# Substitutions in a minibinder against a DUF1835 protein

The target is a DUF1835 domain-containing protein from the Chryseobacterium group.

Target sequence: MKKTFHIANGDYLAEYLNKTSVGGEIIVCREALISGPLQSDSLDHFWKIRSEFVSGEYEASQQSYYKKVVPEFQKILDIPENAEVNLWFEDDLFCQVNIWFCISLLSEKKNIQVFRVFPQVPDVEDHWKGFSLSGSHALEESYRLKEEFRKEDIRLGAHFWNAYKNQDKNQLSRLSENKSVCFRYLKEVIDAYCNAFPENTSLTNPEVFVKKLTENGVRDFNIIFKEFQQNFGIYGYGDVQVKNMCHKAINR

Starting binder: SDDDLSDDEYIWRRLLGGKMPFDRIQDLAKKLEENGDSDSPEARAARAEYEDLMRRWNRFLRMVNRDQ

Predicted structure:
């Protein structure tokens, strides 16, 4: 009998999934791999680098990284043979980097079925909103419509992870030309990544946008976040990431 | 419910645990204004969800304001 696992990007999606009839074990991907250092010689070295970055960047406990983040990824590593693994990830860059990493961990496993579960978005203008508009029925429909990863799709995801962690823009651009039913908007997302870091600045285009808003006196976070999502939804930054950008702008 | 979480646990659910469903809050707010004072089971469920999400969002906003 196959065991069923659901890897959800974030705790809020996991909460909504628990209210559905999909069953199985839920694993929560708790990472923001879009940002910070990713180069490492081993997973243990990777956790050390990431815990240092997250604790420093967000003034969070480094020990909490090992308590909240690492155990969830360990559950992925411990998925048995003959399991069904469902990847509940949105299409923005934030989610894509996270799914590429998860795929890299799964790529070493034998005899598992891996599926991509896409959000149901009603309009093209909503496609960066992901699962945030989904109630229980829409989530169950997404599960019914899931797409199975073939070996070439798993390899593509693993190649994306390797290229991203090495900041290899040329390889990312080449990889983004591949067609797969398991990945959407790869060309657009990679173009956004490549355009995020203008030459001669240390700030990304999203960070510059937030800085300019704060310099112009906009202080209401509801306004800042709404404007950010309208202009930079393709990056997938959440409220905490945008809040941190605001803090950097105020505190220099 | 986020109400029982320590600030550290709440940060981890938000920081690396994914995005608050901000668009769902706005969608619910619009629907509740359009429905007025309806007391149907659907309207009560939508109001309860909106109130829960707003409590979570307001907790986040208080943390943002403390850091100023």
């Amino acid at each position: 009998m196959k065991k069923t696992f659901h890897i959800a990007n974030g705790d809020y999606l996991a909460e909504y999934l628990n209210k559905t009839s999909v069953g199985g074990e839920i694993i929560v991907c708790r990472e923001a791999l879009i940002s910070g250092p990713l180069q490492s010689d081993s997973l243990d070295h990777f956790w050390k680098i990431r815990s240092e970055f997250v604790s420093g960047e967000y003034e969070a406990s480094q020990q909490s990284y090992y308590k909240k983040v690492v155990p969830e990824f360990q559950k992925i590593l411990d998925i048995p043979e003959n399991a069904e693994v469902n990847l509940w990830f949105e299409d923005d860059l934030f989610c894509q980097v996270n799914i590429w990493f998860c795929i890299s961990l799964l790529s070493e496993k034998k005899n598992i079925q891996v599926f991509r579960v896409f959000p149901q978005v009603p309009d093209v203008e909503d496609h960066w909103k992901g699962f945030s508009l989904s109630g229980s029925h829409a989530l169950e429909e997404s599960y019914r419509l899931k797409e199975e990863f073939r070996k070439e799709d798993i390899r593509l995801g693993a190649h994306f992870w390797n290229a991203y962690k090495n900041q290899d823009k040329n390889q990312l651009s080449r990889l983004s030309e591949n067609k797969s039913v398991c990945f959407r908007y790869l060309k657009e997302v990679i173009d956004a990544y490549c355009n995020a870091f203008p030459e001669n600045t240390s700030l990304t285009n999203p960070e510059v946008f937030v800085k300019k808003l704060t310099e112009n006196g906009v202080r209401d976070f509801n306004i800042i976040f709404k404007e950010f999502q309208q202009n930079f939804g393709i990056y997938g930054y959440g409220d905490v990431q945008v809040k941190n950008m605001c803090h950097k702008a105020i505190n220099r | 419910s986020d109400d029982d979480l320590s600030d550290d646990e709440y940060i981890w659910r938000r920081l690396l645990g994914g995005k608050m469903p901000f668009d769902r809050i706005q969608d619910l707010a619009k629907k509740l204004e359009e429905n007025g004072d309806s007391d149907s089971p659907e309207a009560r469920a939508a109001r309860a969800e909106y109130e829960d999400l707003m409590r979570r969002w307001n907790r986040f906003l208080r943390m943002v304001n403390r850091d100023q």

All structures and binding outcomes here are predictions from modeled interfaces, not measurements.

## Round 1: R14K, K19S, L53F

Binder R14 forms a salt bridge with target D239, K19 pairs with target E90 and D92, and L53 grazes target Y16. Predicted binding is sharply reduced, so the starting binder remains the parent sequence. The variant has no reliable modeled placement, leaving no contacts to explain the loss.

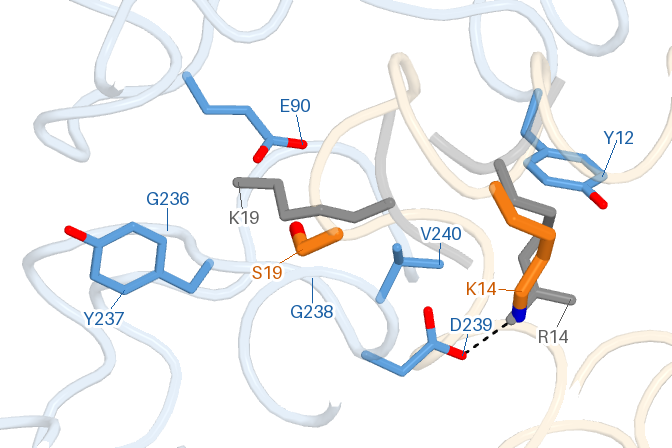
K19S and R14K near target Y12, E90 and D239, with old side chains gray, new ones orange and target residues blue. Here and below, any dashes link polar atoms that lie close in one sampled model; the discussion ignores those that don't recur across predictions.

## Round 2: D8H, E9W

In the binder's first helix, D8 hydrogen-bonds to target S64 and E9 pairs with target K68. The substitutions are predicted to be tolerated but are not kept. H8 rests on target A60 and W9 on target R30 and K68, so packing may offset the lost polar contacts.

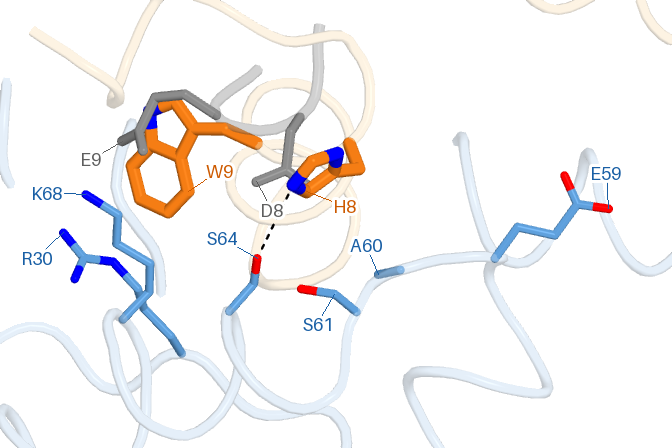
D8H and E9W beside target R30, A60, S64 and K68.

## Round 3: R13Y, L15W

Binder R13 pairs with target E15, while L15 lies against target Y58 and V240. Predicted binding is unchanged, and the parent sequence stays. Y13 hydrogen-bonds to target E15, and W15 also reaches target A32 and V54, perhaps balancing the missing salt bridge.

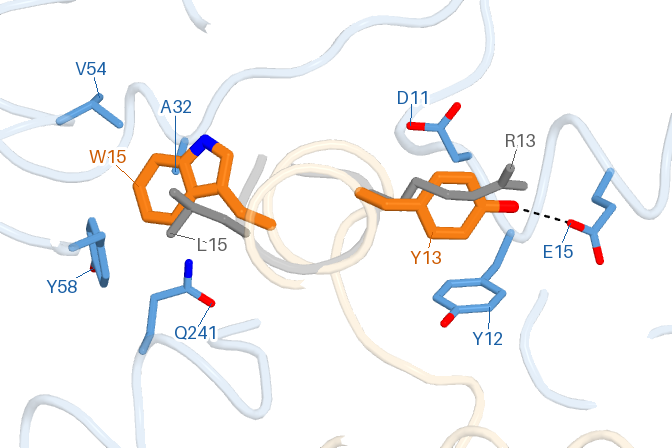
R13Y and L15W among target E15, A32, V54 and Y58.

## Round 4: L16A, K19Q, M20F

Binder loop residue L16 touches target R30, E31, A32, V54 and Y65. K19 pairs with target E90 and D92, and M20 meets target Y12. The variant matches the parent sequence in silico and is set aside.

A16 keeps the backbone hydrogen bond to target E31, Q19 bonds to the backbone of target G236, and F20 stays on target Y12. Either the lost packing and salt bridges are dispensable here, or the new side chains compensate.

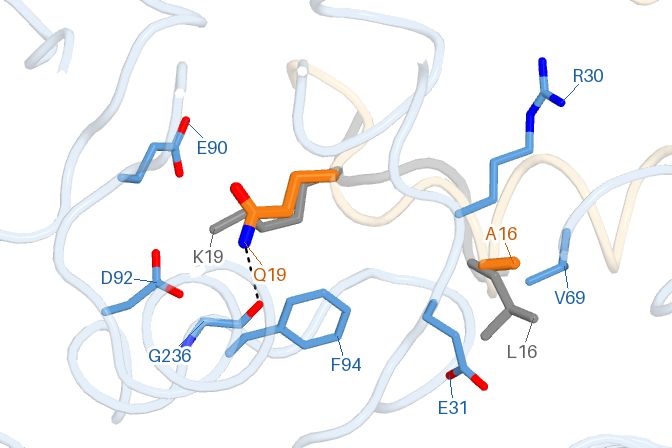
L16A and K19Q with target R30, E31, E90, D92 and G236.

## Round 5: R13K, K19N, L61F

Binder R13 and K19 make their salt bridges, and L61 contacts target F221. This combination is predicted to be damaging and is dropped. K13 and F61 keep the same partners, but N19 loses target E90 and D92 without gaining the backbone bond that glutamine made. That may explain the decline, along with a broken salt bridge from binder D67 to target K243.

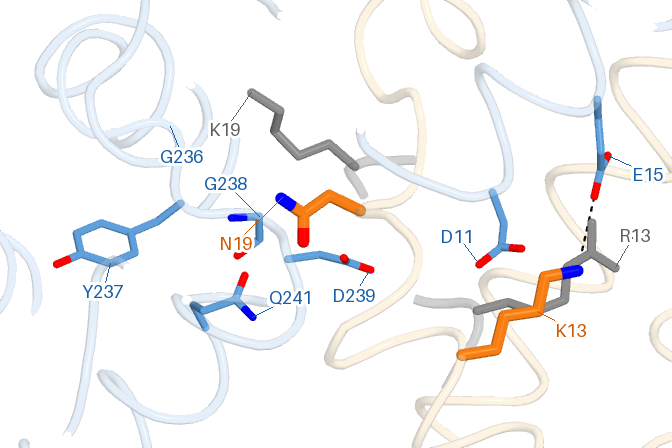
K19N and R13K near target D11, E15 and G238.

## Round 6: R13K, M20F, D27F

Binder R13 touches target D11 and E15, M20 sits on target Y12, and D27 has no consistent partner. The variant outperforms the parent sequence in silico and replaces it.

K13 keeps the salt bridge and joins F20 on target Y12. F27 reaches target L133, while binder R24 gains target Y16 and S132. A longer contact surface along the second helix is a plausible reason, although no substitution is tested alone.

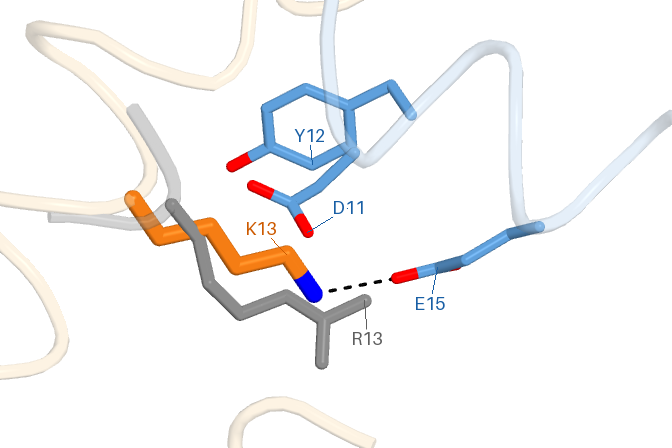
R13K beside target D11, Y12 and E15.

## Round 7: F27V, F60W

Binder F27 covers target L133, and F60 lies against target F221, D239 and V240. Predicted binding holds steady, so neither substitution is adopted. W60 keeps those partners and adds target K243, whereas V27 only brushes target L133. The effects may cancel, or F27 may contribute little by itself.

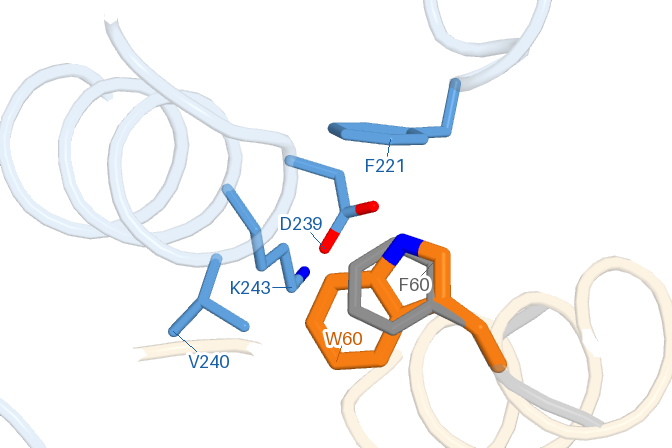
F60W among target F221, D239, V240 and K243.

## Round 8: K19Y, R24K

Binder K19 pairs with target E90 and D92, and R24 hydrogen-bonds to the target backbone at S132 and L133. The pair underperforms in silico and is discarded. Y19 offers target E90 a hydrogen bond but no charge, and K24 hardly reaches the target. Lysine probably cannot reproduce the bonds of arginine's broader tip.

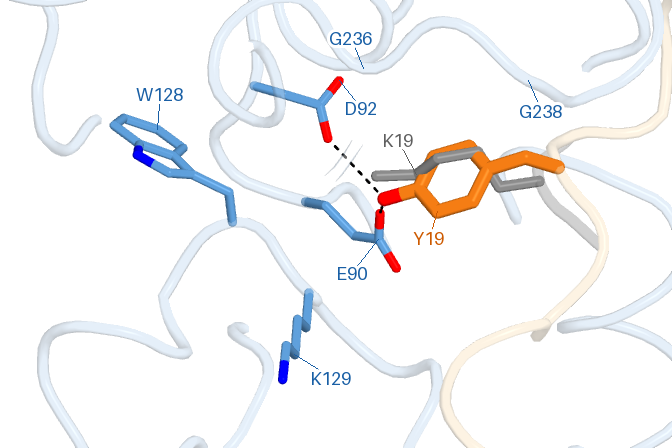
K19Y near target E90, D92 and G236.

## Round 9: G17Y, R24Y, E49H

Binder G17 makes a backbone hydrogen bond with target D11. R24 and E49 both touch target Y16, with R24 also holding the target's S132 loop. Predicted binding falls steeply, and the parent sequence stands.

Y17 loses the backbone bond and lodges against target G10, E90, F94 and C95. Y24 releases the loop, while H49 retains target Y16. Bulk in the binder's glycine turn and the loss of arginine's bonds are both possible causes.

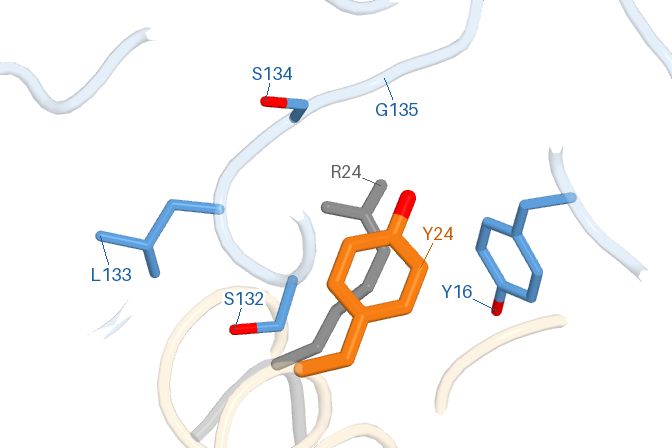
R24Y beside target Y16, S132 and L133.

## Round 10: F22V, F60D

Binder F22 rests on target F225 and K226, and F60 on target F221, D239 and V240. The substitutions are predicted to be severely damaging and are rejected. V22 keeps only target F225, and D60 puts a negative charge near target D239. Lost hydrophobic packing is likely compounded by repulsion.

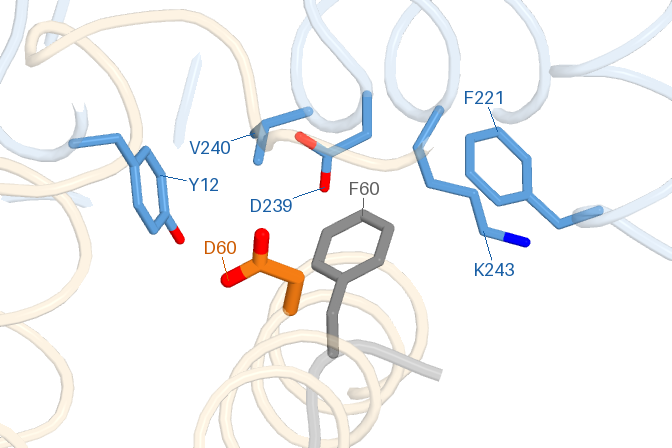
F60D with target F221, D239 and V240.

## Round 11: E9W, W57D

Binder E9 now only skims target K68, while W57 lies against target F221, F225 and D239 and hydrogen-bonds to target N222. Predicted binding is reduced, and nothing carries forward. W9 makes the contacts seen in round 2, where it is tolerated. Suspicion therefore falls on D57, which trades aromatic packing for an acid close to target D239.

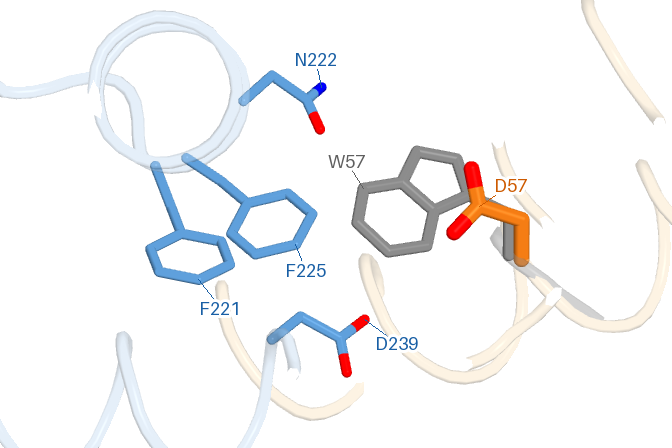
W57D among target F221, N222, F225 and D239.

## Round 12: K19L, F20K, R56Y

Binder K19 faces target E90 and D92, F20 touches target Y12, and R56 pairs with target E15. In silico, this variant underperforms the parent sequence, which is retained.

The adjacent residues swap roles: L19 turns toward target Y12, L13 and Y16, and K20 takes over the acids. The rearrangement may be costly, since binder G17 loses its backbone bond. Y56 also gives up a salt bridge for contact with target Y12.

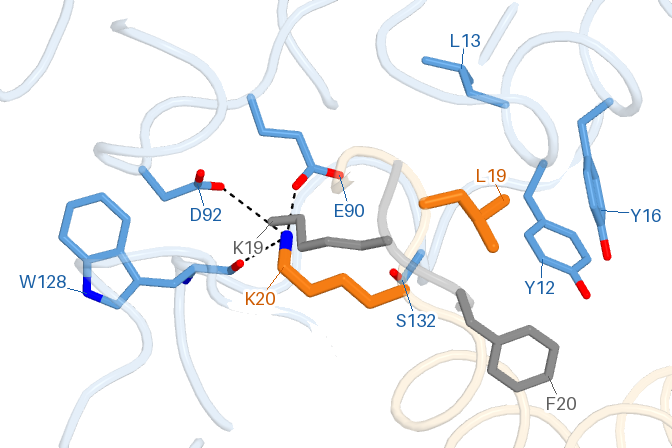
K19L and F20K near target Y12, Y16, E90 and D92, with the old binder overlaid on the new pose.

## Round 13: W12L, L16A

Binder W12 spans target V54, A60, S64, Y65 and V69, and L16 contacts target R30, E31, A32 and Y65. The pair is predicted to be advantageous, giving a new parent sequence.

L12 sits on target A60, S64 and K68, and A16 on target R30 and F94. Binder D8 gains target A60 and S61. Smaller side chains may let the first helix settle more favorably, but other contacts disappear, and neither substitution can be credited alone.

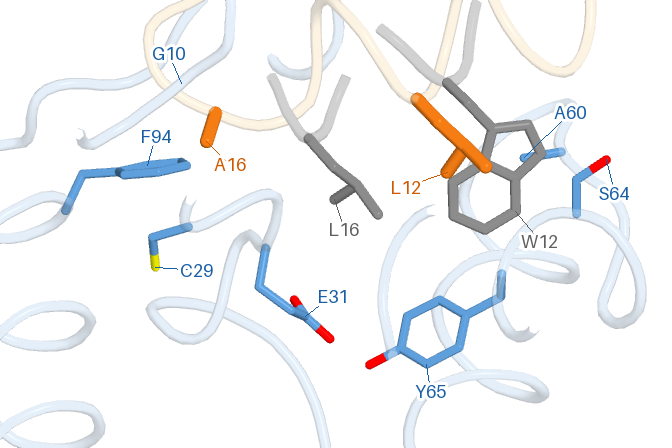
W12L and L16A with target E31, A60, S64, Y65 and F94.

## Round 14: D23W, R56E

Binder D23 touches target K129, and R56 lies on target Y12 while pairing with target E15. Predicted binding is greatly reduced, so both substitutions are dropped. W23 adds target Q229 and Q230, but E56 loses the salt bridge and scarcely meets target Y12. Charge reversal is the likelier cause, though the tryptophan may contribute.

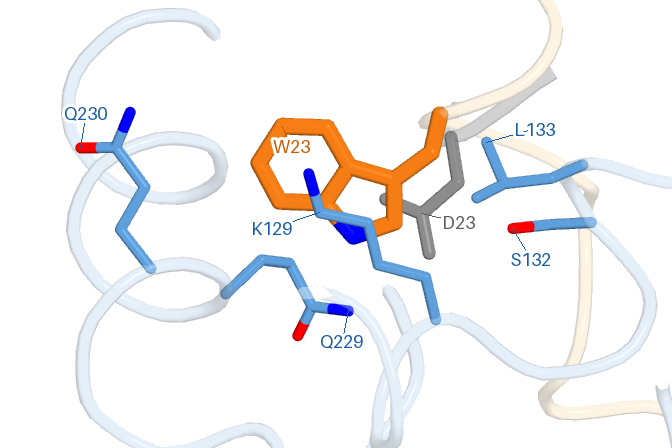
D23W beside target K129, Q229 and Q230.

## Round 15: R14W, G18R, E49S

Binder R14 engages target Y12 and D239, G18 lightly contacts target F225, G238 and D239, and E49 bonds to target Y16. The variant underperforms by a wide margin in silico and is not kept.

W14 loses the salt bridge, S49 keeps a hydrogen bond, and R18 reaches target E90 and D92. Those new salt bridges apparently cannot offset the other changes, which may include strain where glycine is replaced.

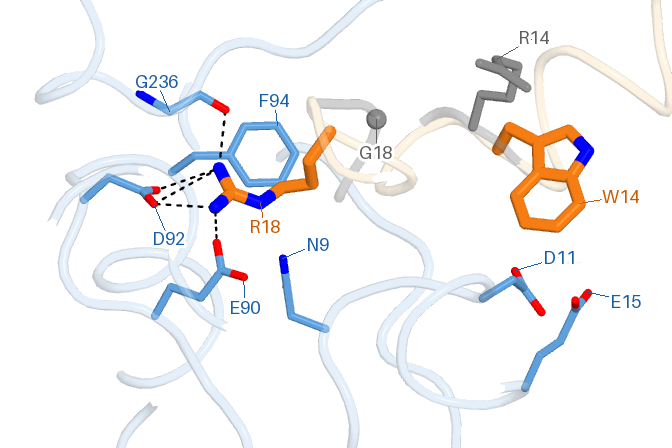
G18R and R14W near target D11, E90, D92 and F94.

## The best design

The round 13 variant, carrying W12L, R13K, L16A, M20F and D27F, ranks highest, with predicted binding much improved over the start.

Final sequence: SDDDLSDDEYILKRLAGGKFPFDRIQFLAKKLEENGDSDSPEARAARAEYEDLMRRWNRFLRMVNRDQ

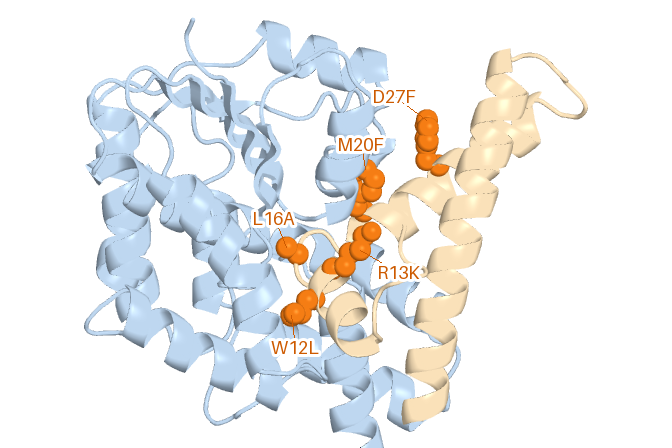
The final complex, with the target pale blue, the binder pale orange and side chains that differ from the start as orange spheres.

## What this target wants

The predictions favor positive binder residues facing the target's acids: K13 and R56 at E15, R14 at D239, and K19 at E90. Neutral hydrogen-bond donors are sometimes tolerated at binder positions 13 and 19.

They also favor aromatic packing, with binder F20 near target Y12 and Y16, F22 on target F225, and W57 and F60 around target F221. Tryptophan appears acceptable at binder position 60, and a hydrophobic residue suits position 27, by target L133. Binder positions 12 and 16 fare best with the smaller leucine and alanine together.

The modeled results argue against acids at binder positions 56, 57 and 60, bulky replacements for G17 and G18, and giving up R14 or R24. Each preference is inferred from substitutions made in combination.